A helical minibinder against a Pseudomonas HigB family toxin

A methionine lies among the strands of this binding site, in a hydrophobic patch bordered by charged side chains and polar loops. The target is a Pseudomonas HigB family toxin from a type II toxin-antitoxin system, and the binder is a helical miniprotein of 65 residues.

Target sequence: MRLIGREKLTPLQGKGDRAEKWLRGWVAEIISAHWKQPADVNEQFPNSSLKGDGVFHFPVESCGVAIQLMIAFPQGVALITDLISEDKHEH

Starting binder: SELRAELERYRREYGNQIKLGMSIAKRRPDLRADVKEFLELLREAAKDDEVIAQLDRAIAELENQ

Predicted starting complex, target first:
């Protein structure tokens, strides 16, 4: 798919080797993906969450942050809109 | 007819994406250029003259800001 707004990922570059490797893999998978419907996203990324209207959250490996991505189906265009801090209630 | 229903669905899908993009650009001025690029890519894929005209109007609106 076409991916717009990759510069929004810049704050994640300093979060450690594990997060950076995950990000490179995530970007590569988005660019090479041929998702036709919302269910295809969750099939490839089981931890992804559909927030409505083609908007998804993708938790970043060990970061406490999720990427917000808007996807146009079936046109195959994706826009990174934000980085979302995840709220954890784990003790 | 089946053909008319398919065309109406096609137009509705684009319409929804255009509305979402314009809503984001209104709330997030820092994303206006990215939304414009998003709409331009949708325009490249569009095959229907009414959808193309709607996309052209939306893109022009972003350019006039």
């Amino acid at each position: 798919m076409r991916l717009i707004g990759r510069e929004k990922l810049t704050p994640l570059q300093g979060k450690g080797d594990r997060a950076e490797k995950w990000l490179r893999g995530w970007v590569a998978e988005i660019i090479s993906a041929h998702w036709k419907q919302p269910a295809d996203v969750n099939e490839q990324f089981p931890n992804s969450s559909l927030k409505g209207d083609g908007v998804f959250h993708f938790p970043v490996e060990s970061c406490g942050v999720a990427i917000q991505l808007m996807i146009a189906f079936p046109q195959g265009v994706a826009l990174i809109t934000d980085l979302i801090s995840e709220d954890k209630h784990e003790h | 007819s089946e053909l008319r229903a398919e065309l109406e669905r096609y137009r509705r899908e684009y319409g929804n994406q255009i509305k979402l993009g314009m809503s984001i650009a209104k709330r997030r001025p820092d994303l206006r250029a990215d939304v414009k690029e998003f709409l331009e890519l949708l325009r490249e894929a569009a095959k229907d003259d009414e959808v193309i005209a709607q996309l052209d109007r939306a893109i022009a609106e972003l350019e006039n800001q």

All structures and binding effects here are computed, not measured. The methionine is target M70, which forms the patch with I4, A72, V77 and L79. The binder's first two helices face the site. Each mutant is made from, and compared with, the best design so far, the incumbent.

1. The L20S/L31K/E37M/F38Y form of the binder is predicted to grip the target far less tightly. In the starting binder, L20 rests on target M70, L31 on K8 and T81, E37 on I4, and F38 across the whole patch. The mutant cannot be placed reliably. A hydroxyl in the patch and a lysine beside target K8 are both plausible liabilities, but neither is tested alone.

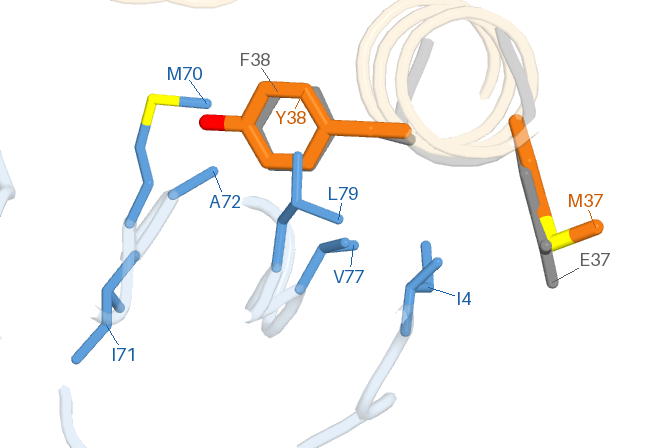
Binder replacements F38Y and E37M, with old side chains gray, new ones orange, and target residues including I4, M70, V77 and L79 blue. Throughout, dashed lines are the polar contacts of just the one model drawn; the description keeps to bonds found in a majority of the models.

2. As for L20Q/I24V, this mutant is predicted to bind more tightly, and it becomes the incumbent. On helix 1, Q20 keeps the leucine's packing against target D53 and M70 and adds a hydrogen bond to the D53 backbone, while the shorter V24 trades M70 for T81. Binder Q17 and R28 also gain hydrogen bonds to the backbones of target F73 and T81, respectively. Glutamine probably suits this border because its stem can pack while its amide bonds, though valine may share the credit.

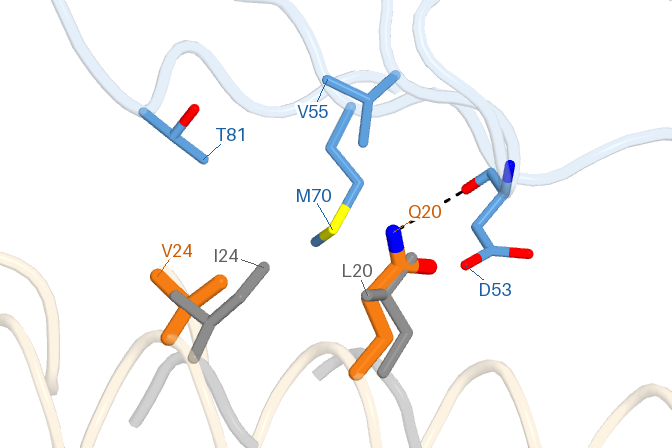
L20Q and I24V with target D53, V55, M70 and T81.

3. With L31Y/A45Q, predicted binding moves upward, and both helix 2 replacements are carried forward. Where leucine reaches target K8 and T81, the tyrosine also covers I80 and D82. Q45 keeps alanine's contact with target Q75 and adds a hydrogen bond to its backbone. Target K8 gains a backbone hydrogen bond with binder D30 and a salt bridge with D34, while the backbone bonds just gained by Q17 and R28 disappear. Broader packing and the new polar contacts presumably outweigh that loss.

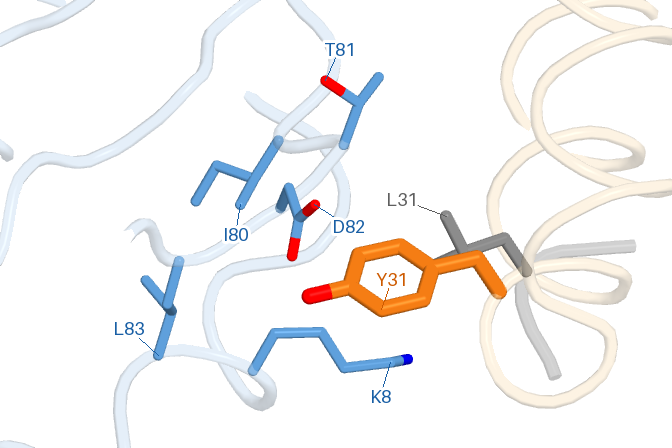
L31Y with target K8, I80, T81 and D82.

4. The Y31F/L41Y form is expected to grip about as tightly as the incumbent, which stays. F31 covers the same target residues as tyrosine, suggesting that the ring matters more than the hydroxyl. Further along helix 2, Y41 holds target R2 and V77 but loses I4. Binder D34 and F38 also leave I4, perhaps offset by a new salt bridge from E37 to target R2.

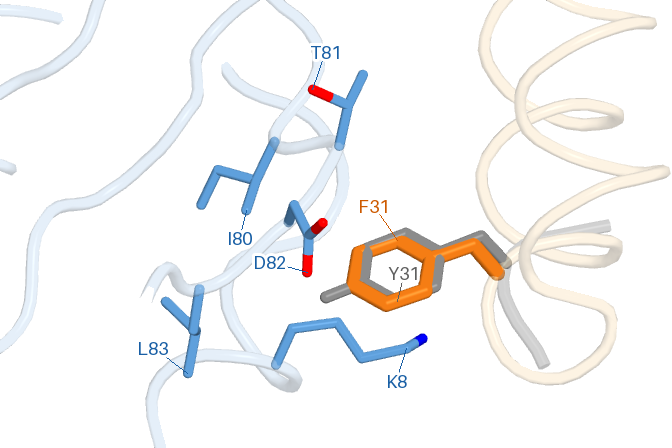
Y31F beside target K8, I80, T81 and D82.

5. Turning to D34R/E37H/L41Y/L42T, the prediction is far looser binding, with no dependable placement. The original helix 2 residues cover target R2, I4, Q75 and V77, and D34 pairs with K8. Arginine would turn that attraction into repulsion, and threonine offers less hydrophobic surface than L42, so either could contribute.

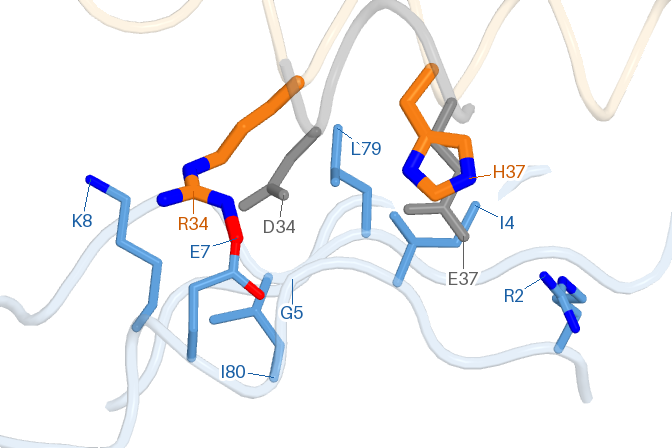
D34R and E37H near target R2, I4, E7 and K8.

6. For Y14S/D30F/D34N/L42Q, computed binding heads steeply downward. In the incumbent, Y14 on helix 1 packs against and hydrogen-bonds to target Q75, D30 and D34 engage K8, and L42 touches Q75 and V77. The mutant's position is too uncertain to read, but small or polar side chains at 14 and 42 may strip packing from the Q75 loop.

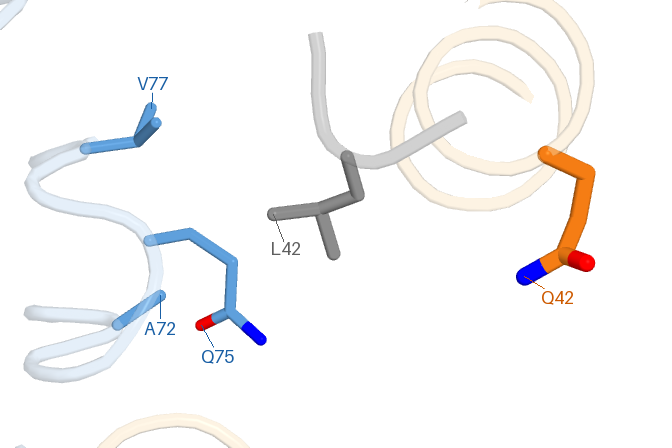
L42Q, laid onto the incumbent's pose, with target A72, Q75 and V77.

7. The D34N/E37Q form grips about as tightly in the prediction and is not kept. Both amides still lie against target I4. N34 gives up the salt bridge to target K8 but turns an unfavorable approach to E7 into a hydrogen bond, which may be an even trade. Neither negative charge appears essential.

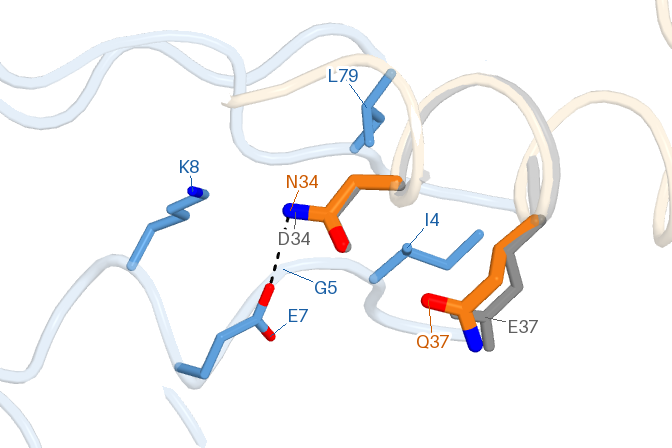
D34N and E37Q with target I4, E7 and K8.

8. In the case of Y14H/D34P/F38M/L42F, modelled binding is far looser, and no convincing complex emerges. Proline at 34 removes a partner of target K8 and probably distorts helix 2, while methionine takes the flat F38 ring off the hydrophobic patch. Binder Y14 and L42, both against target Q75, change too, so the blame cannot be assigned.

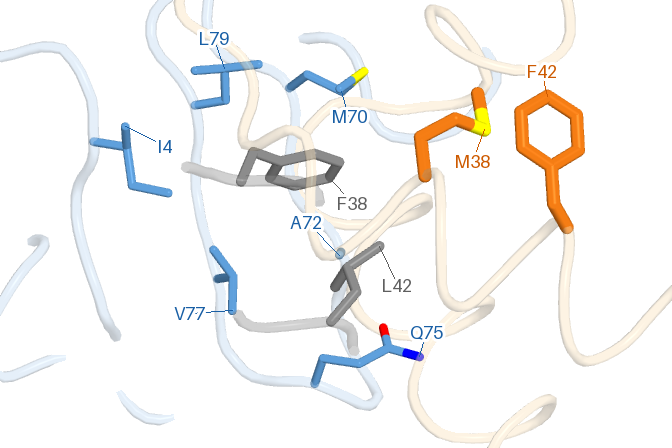
F38M and L42F, superposed on the incumbent's pose, with target I4, M70, Q75 and V77.

9. With Q20E/Y31A, predicted binding falls sharply. E20 still touches target M70, but it loses the backbone hydrogen bond to D53 and brings a negative charge close to that aspartate. A31 only grazes target K8, giving up the ring's contacts with I80, T81 and D82, and binder D30 loses its backbone bond to K8. Both replacements look costly.

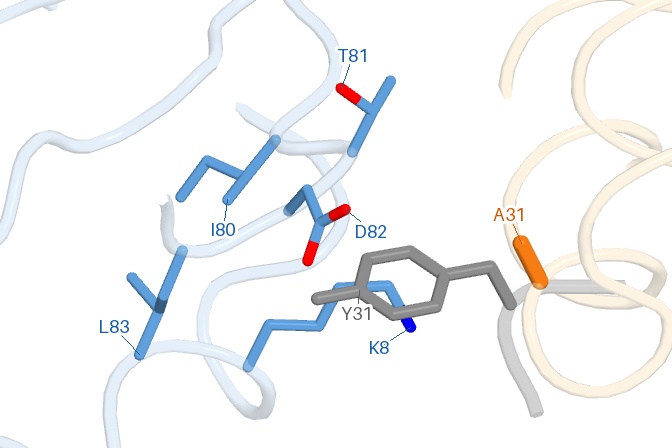
Y31A with target K8, I80, T81 and D82.

10. The E37L/L41A form is computed to hold on about as well, so the incumbent stands. L37 sits on target I4 as glutamate does, and A41 still reaches R2 and V77. Binder positions 34, 38 and 41 lose I4, while E44 gains a salt bridge to target R2 that may compensate. Position 41 thus seems tolerant of size.

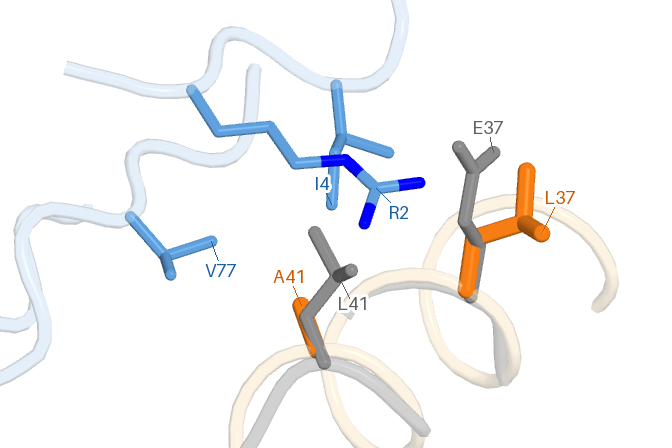
L41A and E37L beside target R2, I4 and V77.

11. As for E13I/N16H/Q45L/E50V, tighter binding is predicted, and this becomes the incumbent. On helix 1, H16 hydrogen-bonds to target D53 where asparagine has no steady partner, and I13 only brushes the F73 to Q75 loop. L45 keeps the packing on target Q75 without the backbone bond, and V50 on helix 3 makes no lasting contact. Binder Q17 regains its bond to the F73 backbone as Y14 loses its bond to Q75. The histidine is an appealing explanation, but it is never tested alone.

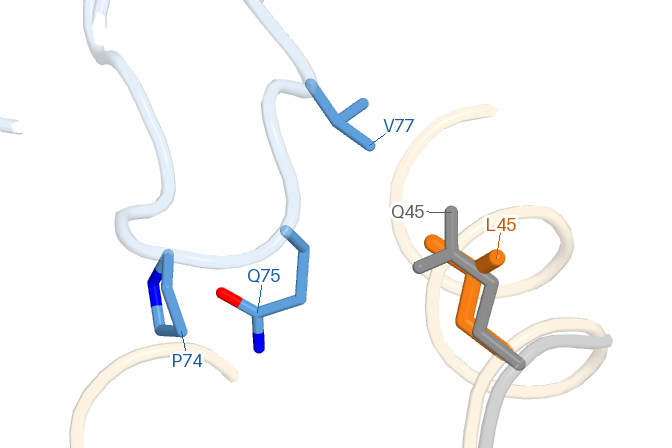
Q45L with target P74, Q75 and V77.

12. For Q17F/Y31L/D34E/E37R, the predicted direction is strongly downward. F17 lies against target I71 and A72 but cannot make glutamine's hydrogen bonds to F73 and Q75. L31 loses target I80 and D82, E34 stays near E7 without bridging to K8, and R37 brings positive charge up to R2. New bonds from binder R28 to the T81 backbone and from D30 to K8 apparently do not make up the difference.

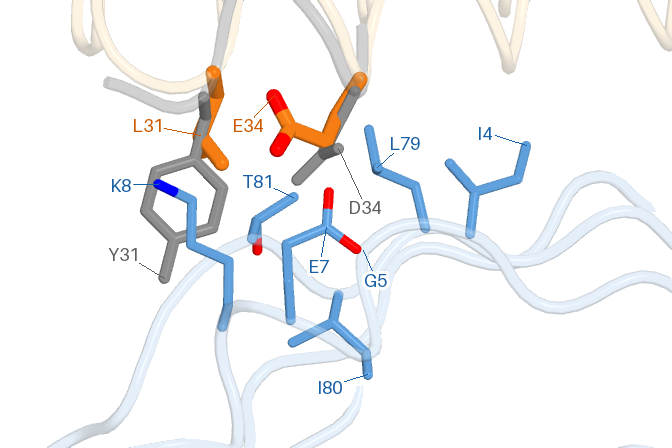
D34E and Y31L with target I4, E7, K8 and T81.

13. The D30A/V35L form is predicted to grip far less tightly. At the start of helix 2, A30 loses the backbone hydrogen bond with target K8, while residue 35 hardly reaches L79 as either valine or leucine. Binder Q17 loses its bonds to target F73 and Q75, and Y31 slips off I80. Such scattered losses suggest a shift in how the helices sit.

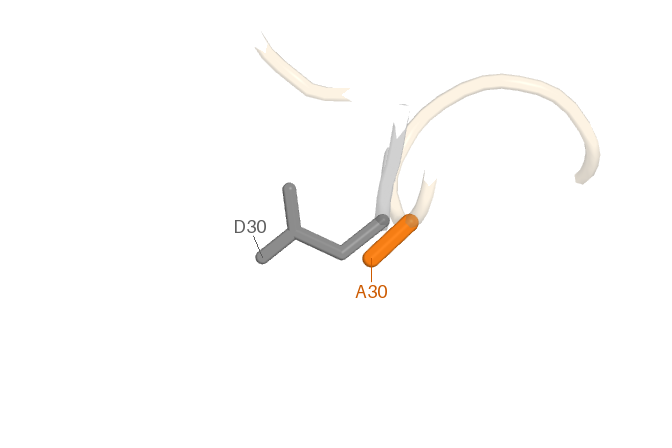
D30A, with no target residue near enough to be drawn.

14. Regarding G21Q/L45F, binding is expected to be much looser, and the mutant has no trustworthy pose. G21 on helix 1 just skims target M70, so there may be no room for glutamine. Phenylalanine could also be too bulky against target Q75, where alanine, glutamine and leucine all fit.

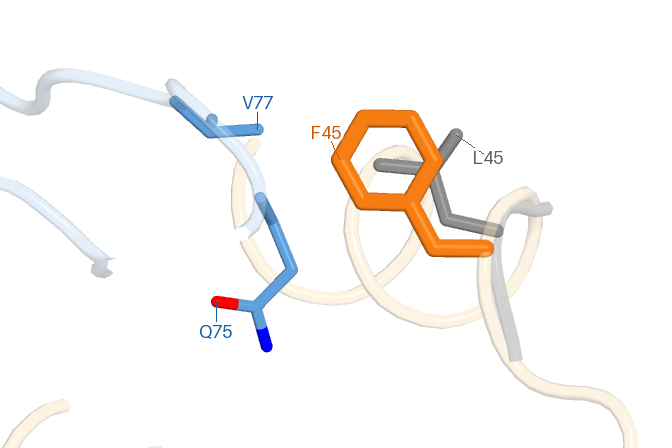
L45F, placed on the incumbent's pose, with target Q75 and V77.

15. With R27Q/V35L, modelled binding goes down. Position 27 on helix 1 loses a glancing contact with target Q68, and L35 again scarcely meets L79. These contacts do not explain the drop. V35L is shared with mutant 13 and might disturb the binder's own packing, but it never appears alone.

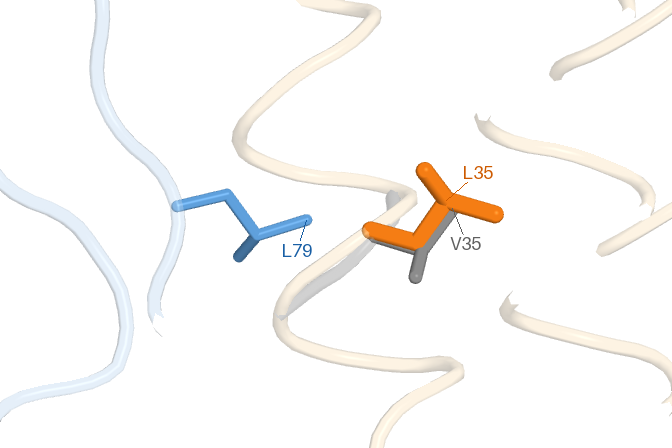
V35L beside target L79.

16. The Q20L/R28K/V35L/F38R form has a far weaker predicted grip and cannot be positioned with confidence. L20 cannot make glutamine's bond to target D53, and K28 alters the binder's loop residue that pairs with D82. The likeliest culprit, though not isolated, is R38, which would put a charge into the hydrophobic patch.

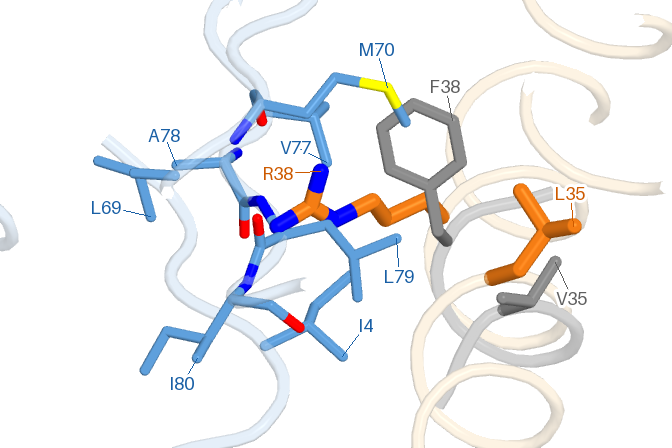
F38R and V35L, overlaid on the incumbent's pose, with target I4, M70, V77 and L79.

The best design is mutant 11, which differs from the start by E13I/N16H/L20Q/I24V/L31Y/A45L/E50V. Its interface is confidently modelled, and its predicted binding is far better than the starting binder's.

Final binder: SELRAELERYRRIYGHQIKQGMSVAKRRPDYRADVKEFLELLRELAKDDVVIAQLDRAIAELENQ

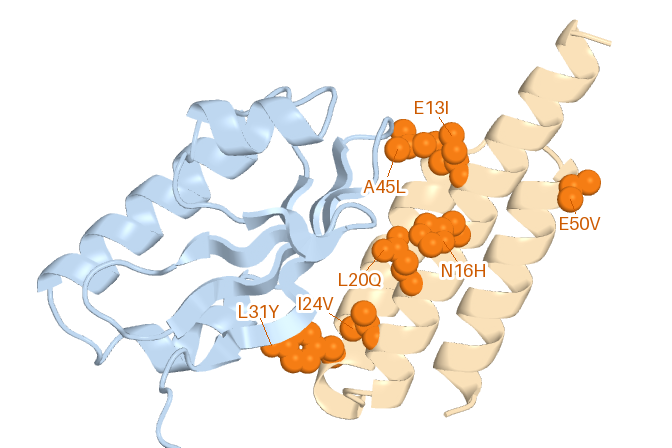
The final complex, with the target pale blue, the binder pale orange, and side chains that differ from the start as orange spheres.

Against this target, the predictions favor a hydrophobic center with a hydrogen-bonding rim. On helix 2, that means phenylalanine at 38 over the M70 patch, an aromatic ring at 31 against target K8 and I80 to D82, and leucines at 42 and 45 by Q75. On helix 1, they favor Y14 and Q17 at the Q75 loop, hydrogen-bond donors at 16 and 20 facing target D53, and valine at 24 on T81. Binder R28 and D30 are best kept for target D82 and K8, whereas 37 and 41 accept varied side chains and 34 accepts asparagine. With the caution that every mutant combines replacements, the predictions argue against charge in the patch, like charges beside target D53, K8 or R2, proline within helix 2, a small residue at 31, and added bulk at 21 or 35.